Improving a nanobody against a MoaD family protein

The target is a MoaD family protein from Thermoprotei: MNRSVKVKIKVYMTLPETLGWKEKIIELPRDKSTFRDLLDKLEDIKKIKDDLEKKGWRLIILVNGKHIEFLNGMDTVLNDGDEIAIFPPAAGG

The starting nanobody, numbered sequentially rather than by an antibody scheme, is: QVQLQESGGGLVQAGGSLRLSCAVSGITISDYHMYWYRQAPGKQRELVAIIMDAGMTLYADSAKGRFTISRDNTKNTVYLQMDNLKPEDTAVYYCNANSYLGNYWGQGTQVTVSS

In silico complex, binder last:
Amino acid sequence: MNRSVKVKIKVYMTLPETLGWKEKIIELPRDKSTFRDLLDKLEDIKKIKDDLEKKGWRLIILVNGKHIEFLNGMDTVLNDGDEIAIFPPAAGG
Amino acid sequence: QVQLQESGGGLVQAGGSLRLSCAVSGITISDYHMYWYRQAPGKQRELVAIIMDAGMTLYADSAKGRFTISRDNTKNTVYLQMDNLKPEDTAVYYCNANSYLGNYWGQGTQVTVSS
């Protein structure tokens, strides 16, 4: 029996205005359930992340409150019920 | 010019404490997410702690409960209080500032924990 995982994504601060949404639930096949696989279904986030990184700027990405760099980065395996929080780079004054 | 200068490293016995400082000039630290990274010889650099521009703090599991990131905006300085140090904490520690305004790194400060 194949199972899928459902993850909730919330975007914060200036991101809702840029993206046109605050929150989504995304379903992933269990065998394609990494953060990379999630971004493949979120082309708007993927583009923003890639564009920022070309300039040396980084989003803050949390999986259940833990920064993704504390896990396996893009290859972090996601589980059913996981909550992803995405924050923009600091905007400054 | 932007400058991040780490200090406070040194040699300490296991179980001891150190307080690292990252003194910053040329930018205002409250406009940035401020990071501490560390790199041990022969290992990849790893993230230790973050204080976000709004003040939220995040920690690696290896640091949680032992290390505390903080800042003093009036001195434009970020701190890493490191308690109950272990030989595994031996590394060069780097301060990083990142925002839409820029991405800046310090030169690092050596922490050596002897058993």
């Amino acid at each position: 029996m194949n199972r899928s995982v459902k993850v909730k994504i919330k975007v914060y601060m200036t991101l809702p205005e840029t993206l046109g949404w605050k929150e989504k639930i995304i379903e992933l096949p269990r065998d394609k359930s990494t953060f990379r696989d999630l971004l493949d279904k979120l082309e708007d986030i993927k583009k923003i992340k890639d564009d920022l990184e070309k300039k040396g700027w980084r989003l803050i990405i949390l999986v259940n409150g833990k920064h993704i760099e504390f896990l396996n980065g893009m290859d972090t395996v996601l589980n059913d019920g996981d909550e992803i929080a995405i924050f923009p780079p600091a905007a400054g004054g | 010019q932007v400058q991040l200068q780490e200090s406070g490293g040194g040699l300490v016995q296991a179980g001891g404490s150190l307080r690292l400082s990252c003194a910053v000039s040329g930018i205002t630290i409250s406009d940035y997410h401020m990071y501490w990274y560390r790199q041990a010889p022969g290992k990849q650099r790893e993230l230790v702690a973050i204080i976000m521009d709004a003040g939220m703090t995040l920690y690696a599991d290896s640091a949680k409960g032992r290390f505390t990131i903080s800042r003093d905006n009036t001195k434009n300085t970020v701190y890493l209080q490191m308690d109950n140090l272990k030989p595994e904490d031996t590394a060069v520690y780097y301060c990083n500032a990142n925002s839409y305004l820029g991405n800046y790194w310090g030169q690092g400060t050596q922490v050596t924990v002897s058993s």

All structures and outcomes described here are computed predictions, and no binding has been measured.

Trial 1. Mutating the binder's tyrosine 100 to glutamate and asparagine 103 to tryptophan is expected to hurt greatly. In the starting design, the first incumbent, Tyr100 of the CDR3 loop lies against target Leu52, Trp57, Pro89 and Ala91 and forms a backbone hydrogen bond with Ala90, while Asn103 rests on target Gly56. The variant has no reliable predicted pose. Glutamate probably suits that nonpolar patch poorly, though the bulky tryptophan may share the blame.

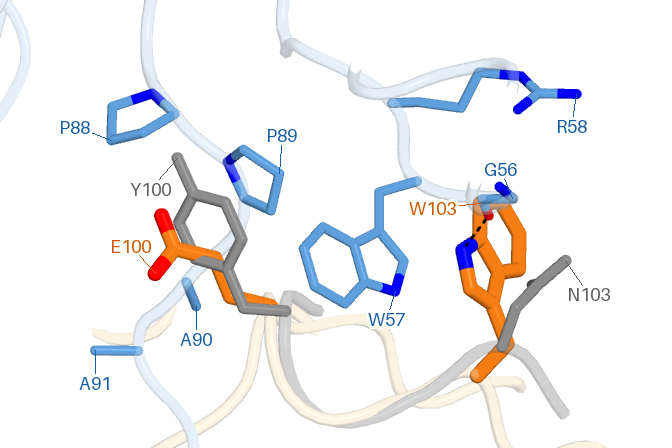
Tyrosine 100 to glutamate and asparagine 103 to tryptophan near target Gly56, Trp57 and Pro89, with old side chains gray, new ones orange and target residues blue. Throughout, dashed lines are the polar contacts of just the one model drawn; the description keeps to bonds found in a majority of the models.

Trial 2. Changing histidine 33 to proline and tyrosine 100 to proline is expected to hurt badly. His33, in CDR1, contacts target Ile60, Pro89 and Ala90 and hydrogen bonds to the backbone of Pro88 and Ala90. Proline can neither make those side-chain bonds nor donate a backbone hydrogen bond, and it restricts loop shape. Either mutation could explain why no dependable pose emerges.

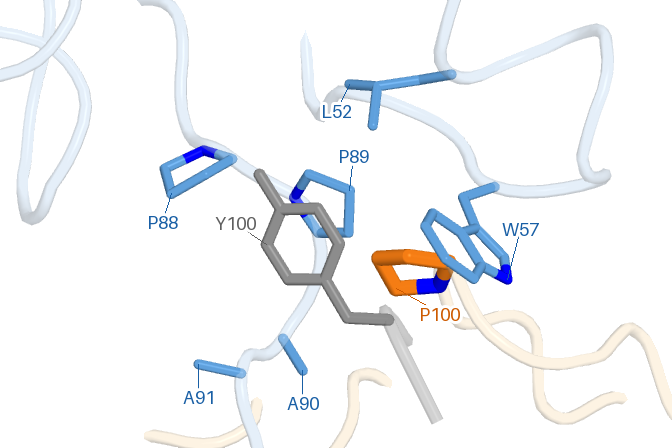
Tyrosine 100 to proline, overlaid on the earlier pose, near target Leu52, Trp57 and Pro89.

Trial 3. Leucine 58 to proline, with leucine 101 to phenylalanine, is expected to hurt severely. Binder Leu58, in CDR2, leans on target Leu62, whereas Leu101 only grazes target Ala91 and Gly92. The variant cannot be placed with confidence. Proline may distort the strand that carries it, or the new ring may crowd CDR3.

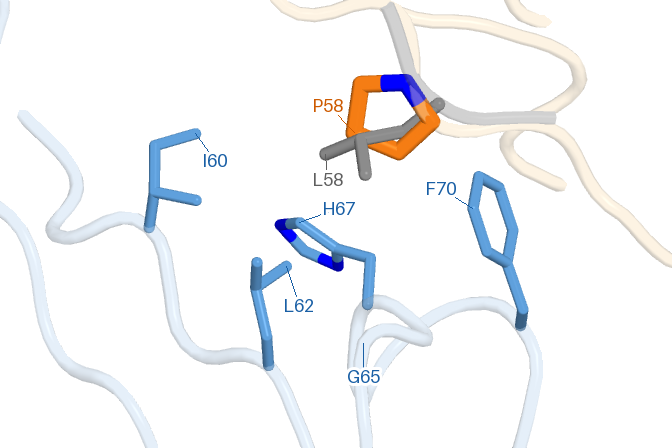
Leucine 58 to proline near target Leu62, His67 and Phe70.

Trial 4. Asparagine 98 to serine and serine 99 to proline are together expected to hurt a great deal. Binder Asn98 hydrogen bonds to the backbone of target Gly56 and Arg58, and Ser99 touches target Ala90 while bonding through its own backbone to Trp57. The new pose is uncertain. Serine may be too short to replace asparagine, and proline may bend CDR3 away from the target.

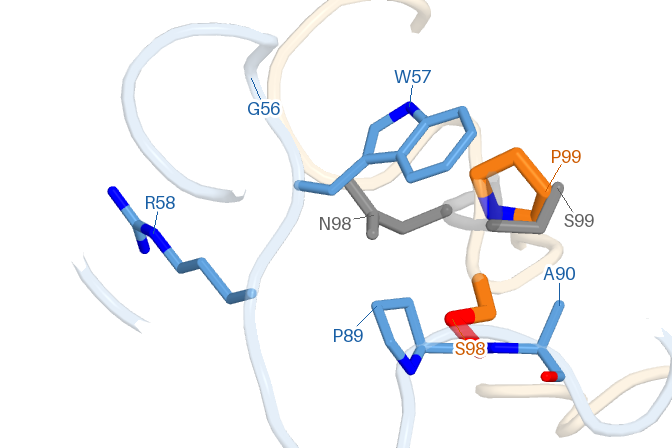
Asparagine 98 to serine and serine 99 to proline near target Gly56, Trp57, Arg58 and Ala90.

Trial 5. Mutating leucine 101 to glycine and asparagine 103 to aspartate is expected to help. Position 101 remains at the fringe of target Ala91 and Gly92, but position 103, which rested on target Gly56, now forms a salt bridge with Arg58. Binder Tyr32 also settles against target Gly92, while binder Tyr35 slips off Arg58. Gaining a complementary charge with almost no change in size is a plausible cause, although glycine may also ease the loop's turn. This variant becomes the incumbent.

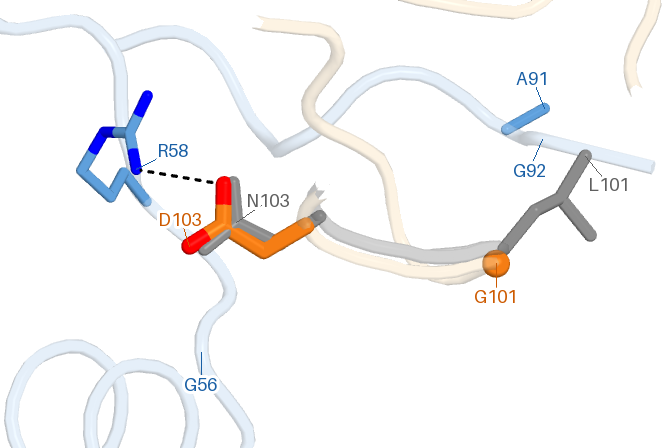
Asparagine 103 to aspartate and leucine 101 to glycine near target Gly56, Arg58, Ala91 and Gly92.

Trial 6. Isoleucine 29 to leucine, with methionine 34 to valine, is expected to help. Neither CDR1 position touches the target consistently before or after, so contacts do not explain the gain. The new side chains might support the loop's shape from within. Both pass into the new incumbent.

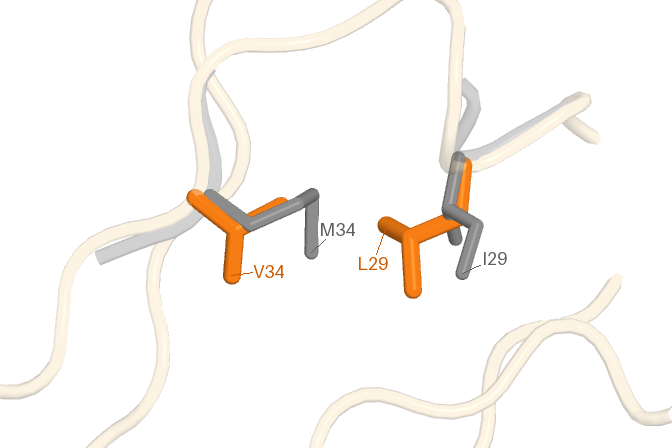
Isoleucine 29 to leucine and methionine 34 to valine, with no target residue close enough to be drawn.

Trial 7. Changing alanine 54 to aspartate and leucine 58 to aspartate is expected to hurt greatly. Binder position 58 trades its contact with target Leu62 for a salt bridge to Lys66, a hydrogen bond to the His67 backbone and contact with Phe70. Position 54 stays clear of the target. However, binder His33 loses its hold on target Pro88 and Pro89, binder Ile50 leaves His67, and binder Lys64 approaches the like-charged Lys66. These costs may outweigh the new bonds, and neither mutation is kept.

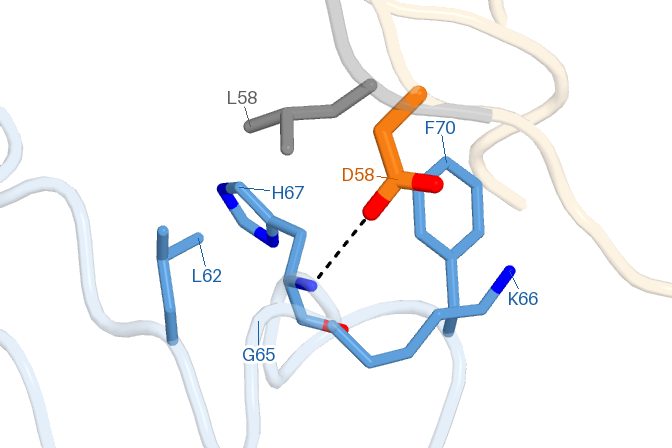
Leucine 58 to aspartate near target Leu62, Lys66, His67 and Phe70.

Trial 8. Serine 99 to threonine and glycine 102 to asparagine are expected to hurt badly. In the incumbent, Ser99 sits against target Ala90 and Gly102 just brushes target Trp57; the variant lacks a trustworthy pose. Both mutations add bulk to CDR3, which may have little room for it.

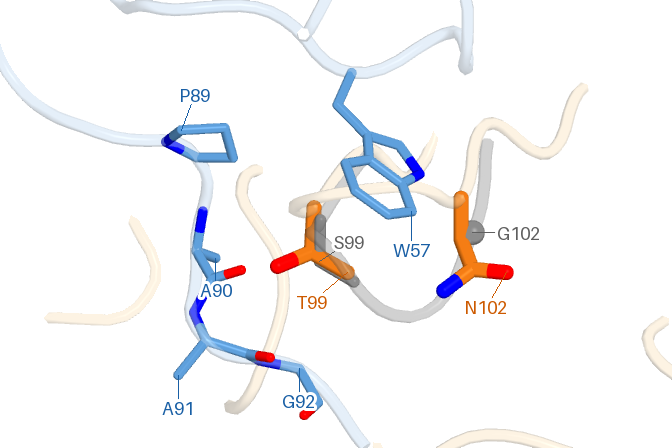
Serine 99 to threonine and glycine 102 to asparagine, overlaid on the earlier pose, near target Trp57 and Ala90.

Trial 9. Mutating isoleucine 50 to leucine and serine 99 to isoleucine is expected to hurt severely. Binder Ile50, in CDR2, contacts target His67, and leucine keeps its size while moving its branch point. Again the pose is unresolved. Proline, threonine and isoleucine at 99 have each accompanied this result, suggesting a need for a small residue beside target Ala90, though none is tested alone.

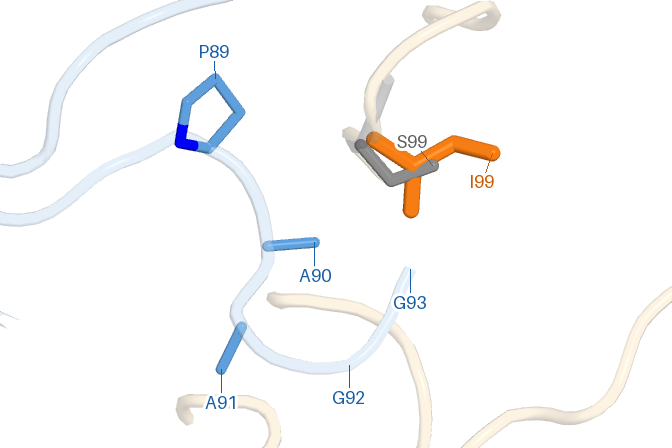
Serine 99 to isoleucine near target Pro89, Ala90 and Ala91.

Trial 10. Histidine 33 to asparagine, with tyrosine 100 to methionine, is expected to hurt greatly. Binder Met100 keeps contact with target Trp57 and Pro89 and the backbone bond to Ala90. It loses Leu52, but adds contact with Ala91 and a backbone bond to Trp57. Binder Asn33 merely skims target Ile60 and Ala90, without the histidine's hydrogen bonds. Position 33 therefore looks the likelier culprit, since the histidine ring supplies both surface and polar contacts.

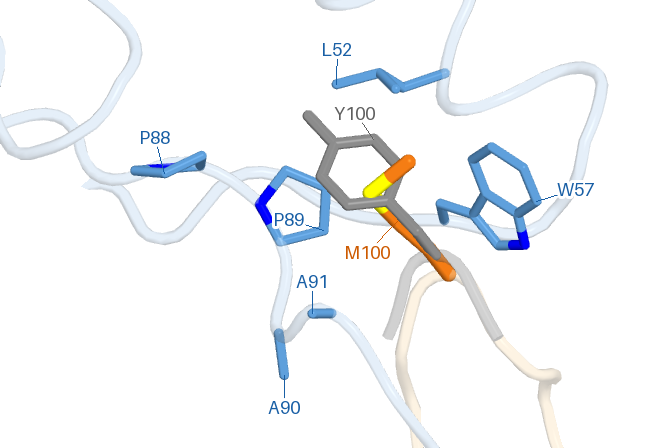
Tyrosine 100 to methionine near target Leu52, Trp57, Pro89 and Ala91.

Trial 11. Tyrosine 59 to asparagine and tyrosine 100 to serine are expected to hurt a great deal. No firm pose is predicted. Binder Tyr59, in CDR2, has only marginal contact with target Phe70, though it may support the nanobody's fold. Serine at 100 would leave the nonpolar surface of target Leu52, Trp57 and Pro89 largely uncovered.

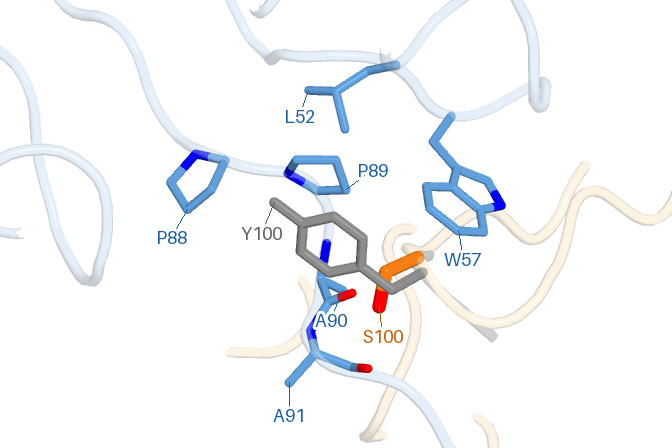
Tyrosine 100 to serine, overlaid on the earlier pose, near target Leu52, Trp57 and Pro89.

Trial 12. Changing tyrosine 100 to arginine and glycine 102 to glutamate is expected to hurt badly, leaving no credible pose. Arginine is large but brings a charge to the nonpolar patch around target Trp57. Glutamate replaces a glycine at the edge of that same tryptophan and may deny CDR3 a backbone shape it needs.

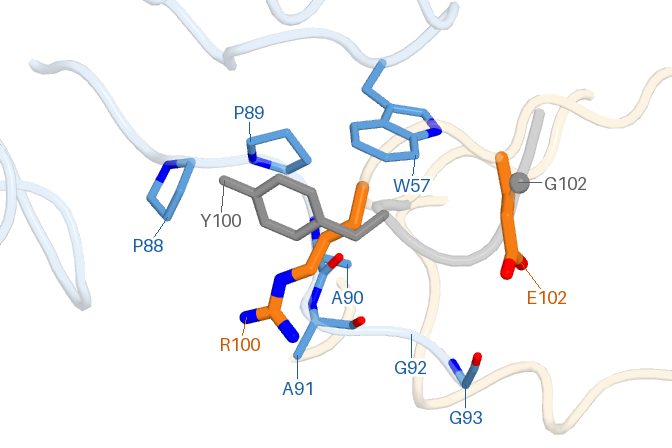
Tyrosine 100 to arginine and glycine 102 to glutamate, overlaid on the earlier pose, near target Trp57, Pro89 and Ala91.

Trial 13. Aspartate 31 to asparagine, with leucine 58 to aspartate, is expected to help. As in trial 7, binder Asp58 leaves target Leu62 to engage Lys66, His67 and Phe70, but now binder His33 keeps its contacts. Asn31, in CDR1, retains the aspartate's contact and backbone bond with target Gly92, and binder Thr28 and Tyr32 gain hydrogen bonds to the backbone of target Gly93. Binder Tyr37 bonds to target Glu69, while the Ile50 contact with target His67 and the Ser99 bond to target Trp57 lapse. Removing a negative charge may let CDR1 approach the carboxylate that ends the target chain. The contrast with trial 7 suggests that Asp54 is harmful, Asn31 is useful, or both. This variant becomes the incumbent.

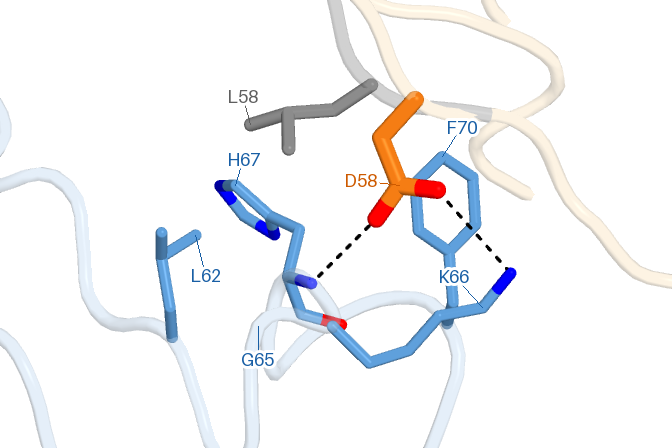
Leucine 58 to aspartate beside target Leu62, Lys66, His67 and Phe70.

Trial 14. Mutating isoleucine 27 to asparagine and tyrosine 35 to glutamine is expected to hurt greatly. In the incumbent, Tyr35 again lies against target Arg58, which glutamine scarcely reaches. Position 27 remains at the margin of target Gly93, but binder Thr28 and Tyr32 lose their bonds to that glycine, and Tyr32 also leaves Gly92. Losing a ring beside the arginine and loosening CDR1 could both contribute.

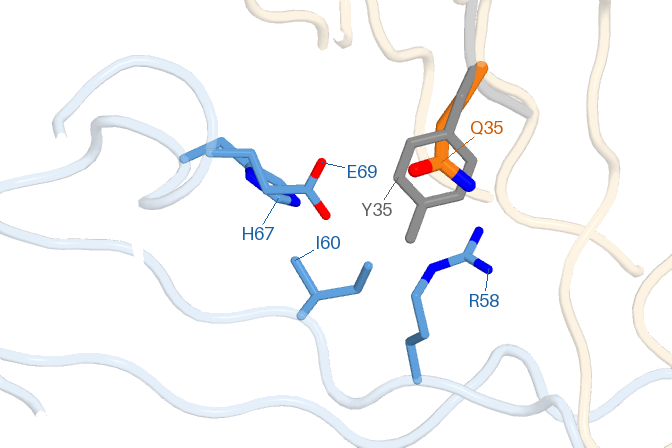
Tyrosine 35 to glutamine near target Arg58, Ile60 and Glu69.

Trial 15. Tyrosine 32 to arginine and aspartate 103 to glutamate are expected to hurt severely. Binder Arg32 still touches target Gly92 but loses the tyrosine's contact and hydrogen bond with Gly93, and the Thr28 bond goes too. Glu103 preserves the salt bridge to target Arg58 but leaves Gly56. Despite new hydrogen bonds from binder Tyr37 and Ser99, binder Asn98 packs less well on Arg58 and Tyr100 leaves target Leu52. Keeping the salt bridge is apparently not enough when the surrounding fit loosens.

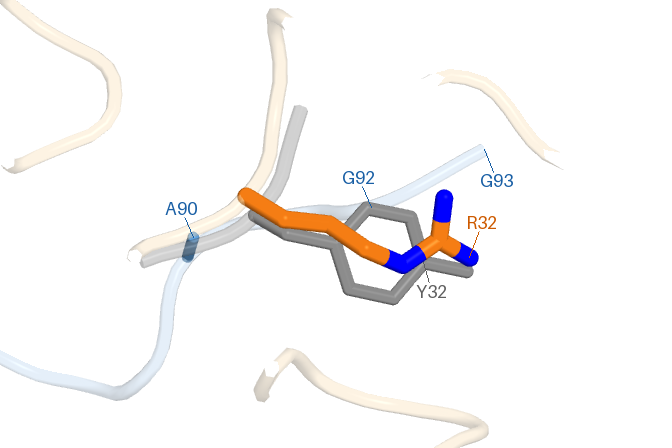
Tyrosine 32 to arginine near target Ala90, Gly92 and Gly93.

Trial 16. Glycine 102 to leucine, with aspartate 103 to lysine, is expected to hurt badly. The variant has no well-defined pose. Lysine would face target Arg58 with a like charge in place of a salt bridge, and leucine adds bulk beside target Trp57.

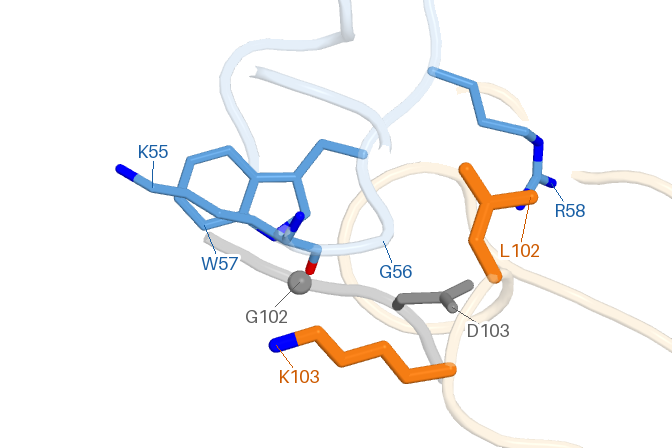
Aspartate 103 to lysine and glycine 102 to leucine, overlaid on the earlier pose, near target Lys55, Gly56, Trp57 and Arg58.

Trial 17. Changing tyrosine 32 to leucine and aspartate 103 to glutamate is expected to hurt a great deal. Leucine lacks the ring and hydroxyl that engage target Gly92 and Gly93, and the pose becomes unreliable. Since trial 15 retains a pose with the same Glu103, leucine may suit position 32 even less than arginine does.

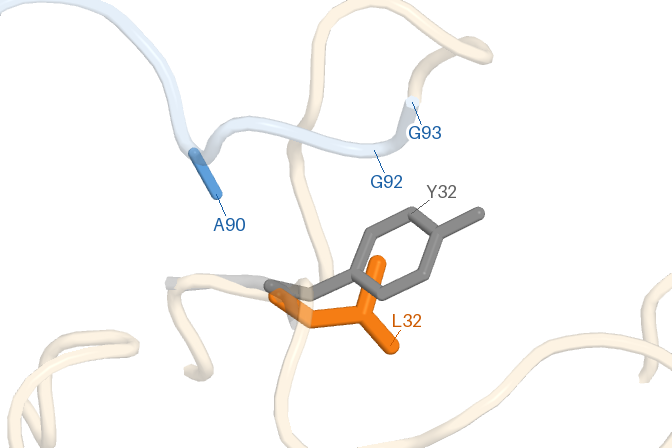
Tyrosine 32 to leucine near target Ala90, Gly92 and Gly93.

Trial 18. Isoleucine 27 to tryptophan and tyrosine 100 to phenylalanine are expected to hurt greatly. Binder Phe100 keeps most of the tyrosine's contacts, exchanging target Pro88 for Ala91, and binder Ser99 regains its bond to target Trp57. Trp27 loses the isoleucine's faint contact with target Gly93, and binder Thr28 no longer bonds there. These modest changes do not fully explain the large penalty, which may reflect a disturbed CDR1 or the missing hydroxyl at 100.

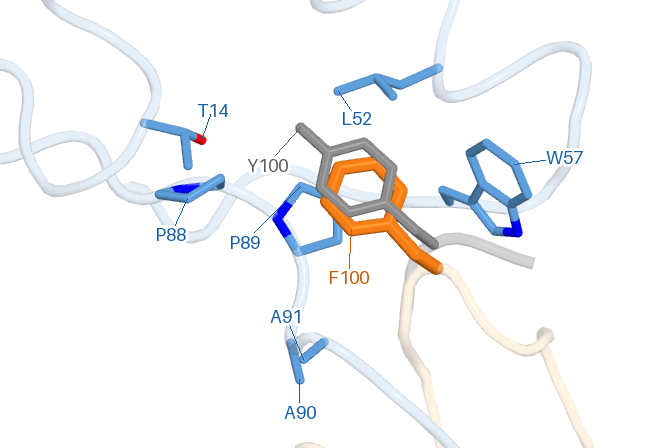
Tyrosine 100 to phenylalanine near target Leu52, Trp57, Pro88, Pro89 and Ala91.

Trial 19. Mutating isoleucine 27 to leucine and tyrosine 32 to histidine is expected to hurt. Binder Leu27 grazes target Gly93 as isoleucine does. His32 keeps contact with target Gly92 but no longer touches or bonds to Gly93, and binder Tyr100 loses contact with target Pro88. Both mutations are fairly conservative, which may explain the milder penalty, but histidine seems too short to stand in for tyrosine.

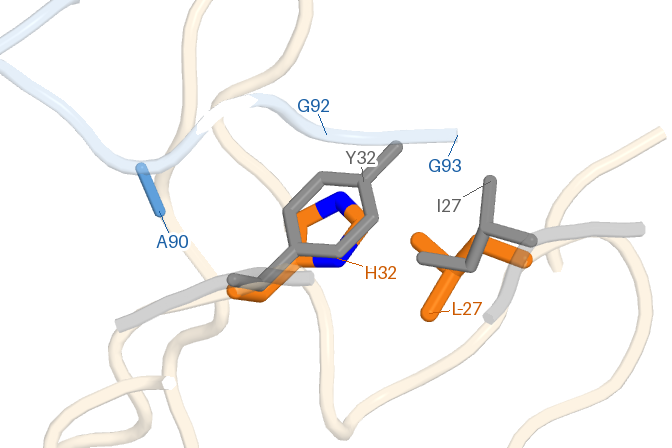
Tyrosine 32 to histidine and isoleucine 27 to leucine near target Ala90, Gly92 and Gly93.

The best design is the incumbent from trial 13, which is predicted to be far better than the start and has a confidently modelled interface. It carries Leu29, Asn31, Val34, Asp58, Gly101 and Asp103: QVQLQESGGGLVQAGGSLRLSCAVSGITLSNYHVYWYRQAPGKQRELVAIIMDAGMTDYADSAKGRFTISRDNTKNTVYLQMDNLKPEDTAVYYCNANSYGGDYWGQGTQVTVSS

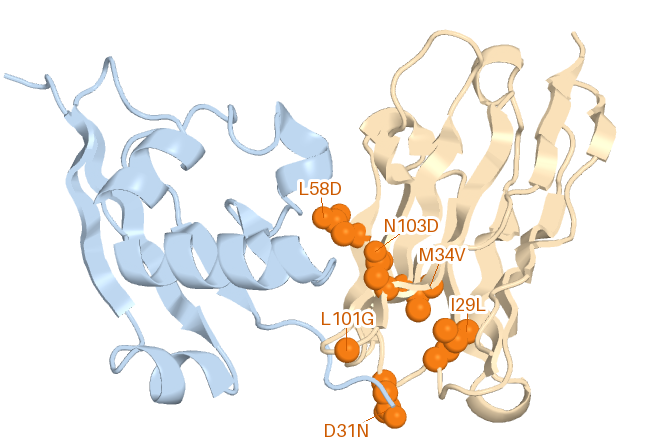
The final complex, with the target pale blue, the binder pale orange and side chains that differ from the start shown as orange spheres.

Because every trial pairs mutations, preferences at single positions remain inferences. The predictions favor a binder that holds the target's tail, Pro88 to Gly93, largely through its exposed backbone. His33 and Tyr32 supply rings that also hydrogen bond, supported by Thr28 and a neutral Asn31. The nonpolar patch of target Leu52, Trp57 and Pro89 is best covered by tyrosine at binder position 100, with small residues at 99, 101 and 102.

The predictions also favor short acidic side chains opposite the target's positive charges. Binder Asp103 meets target Arg58, alongside the hydrogen-bonding Asn96 and Asn98 and the ring of Tyr35, while binder Asp58 and Asp61 meet target Lys66. Nonpolar binder residues complete the surface, with Met52 on target Ile60 and Phe87, and Leu47 and Ile50 on Phe70. The changes to avoid in the binder are prolines at these contacts, charged or small residues at 100, added bulk at 99 or 102, a positive charge at 103, replacement of Tyr32 or His33, and possibly aspartate at 54.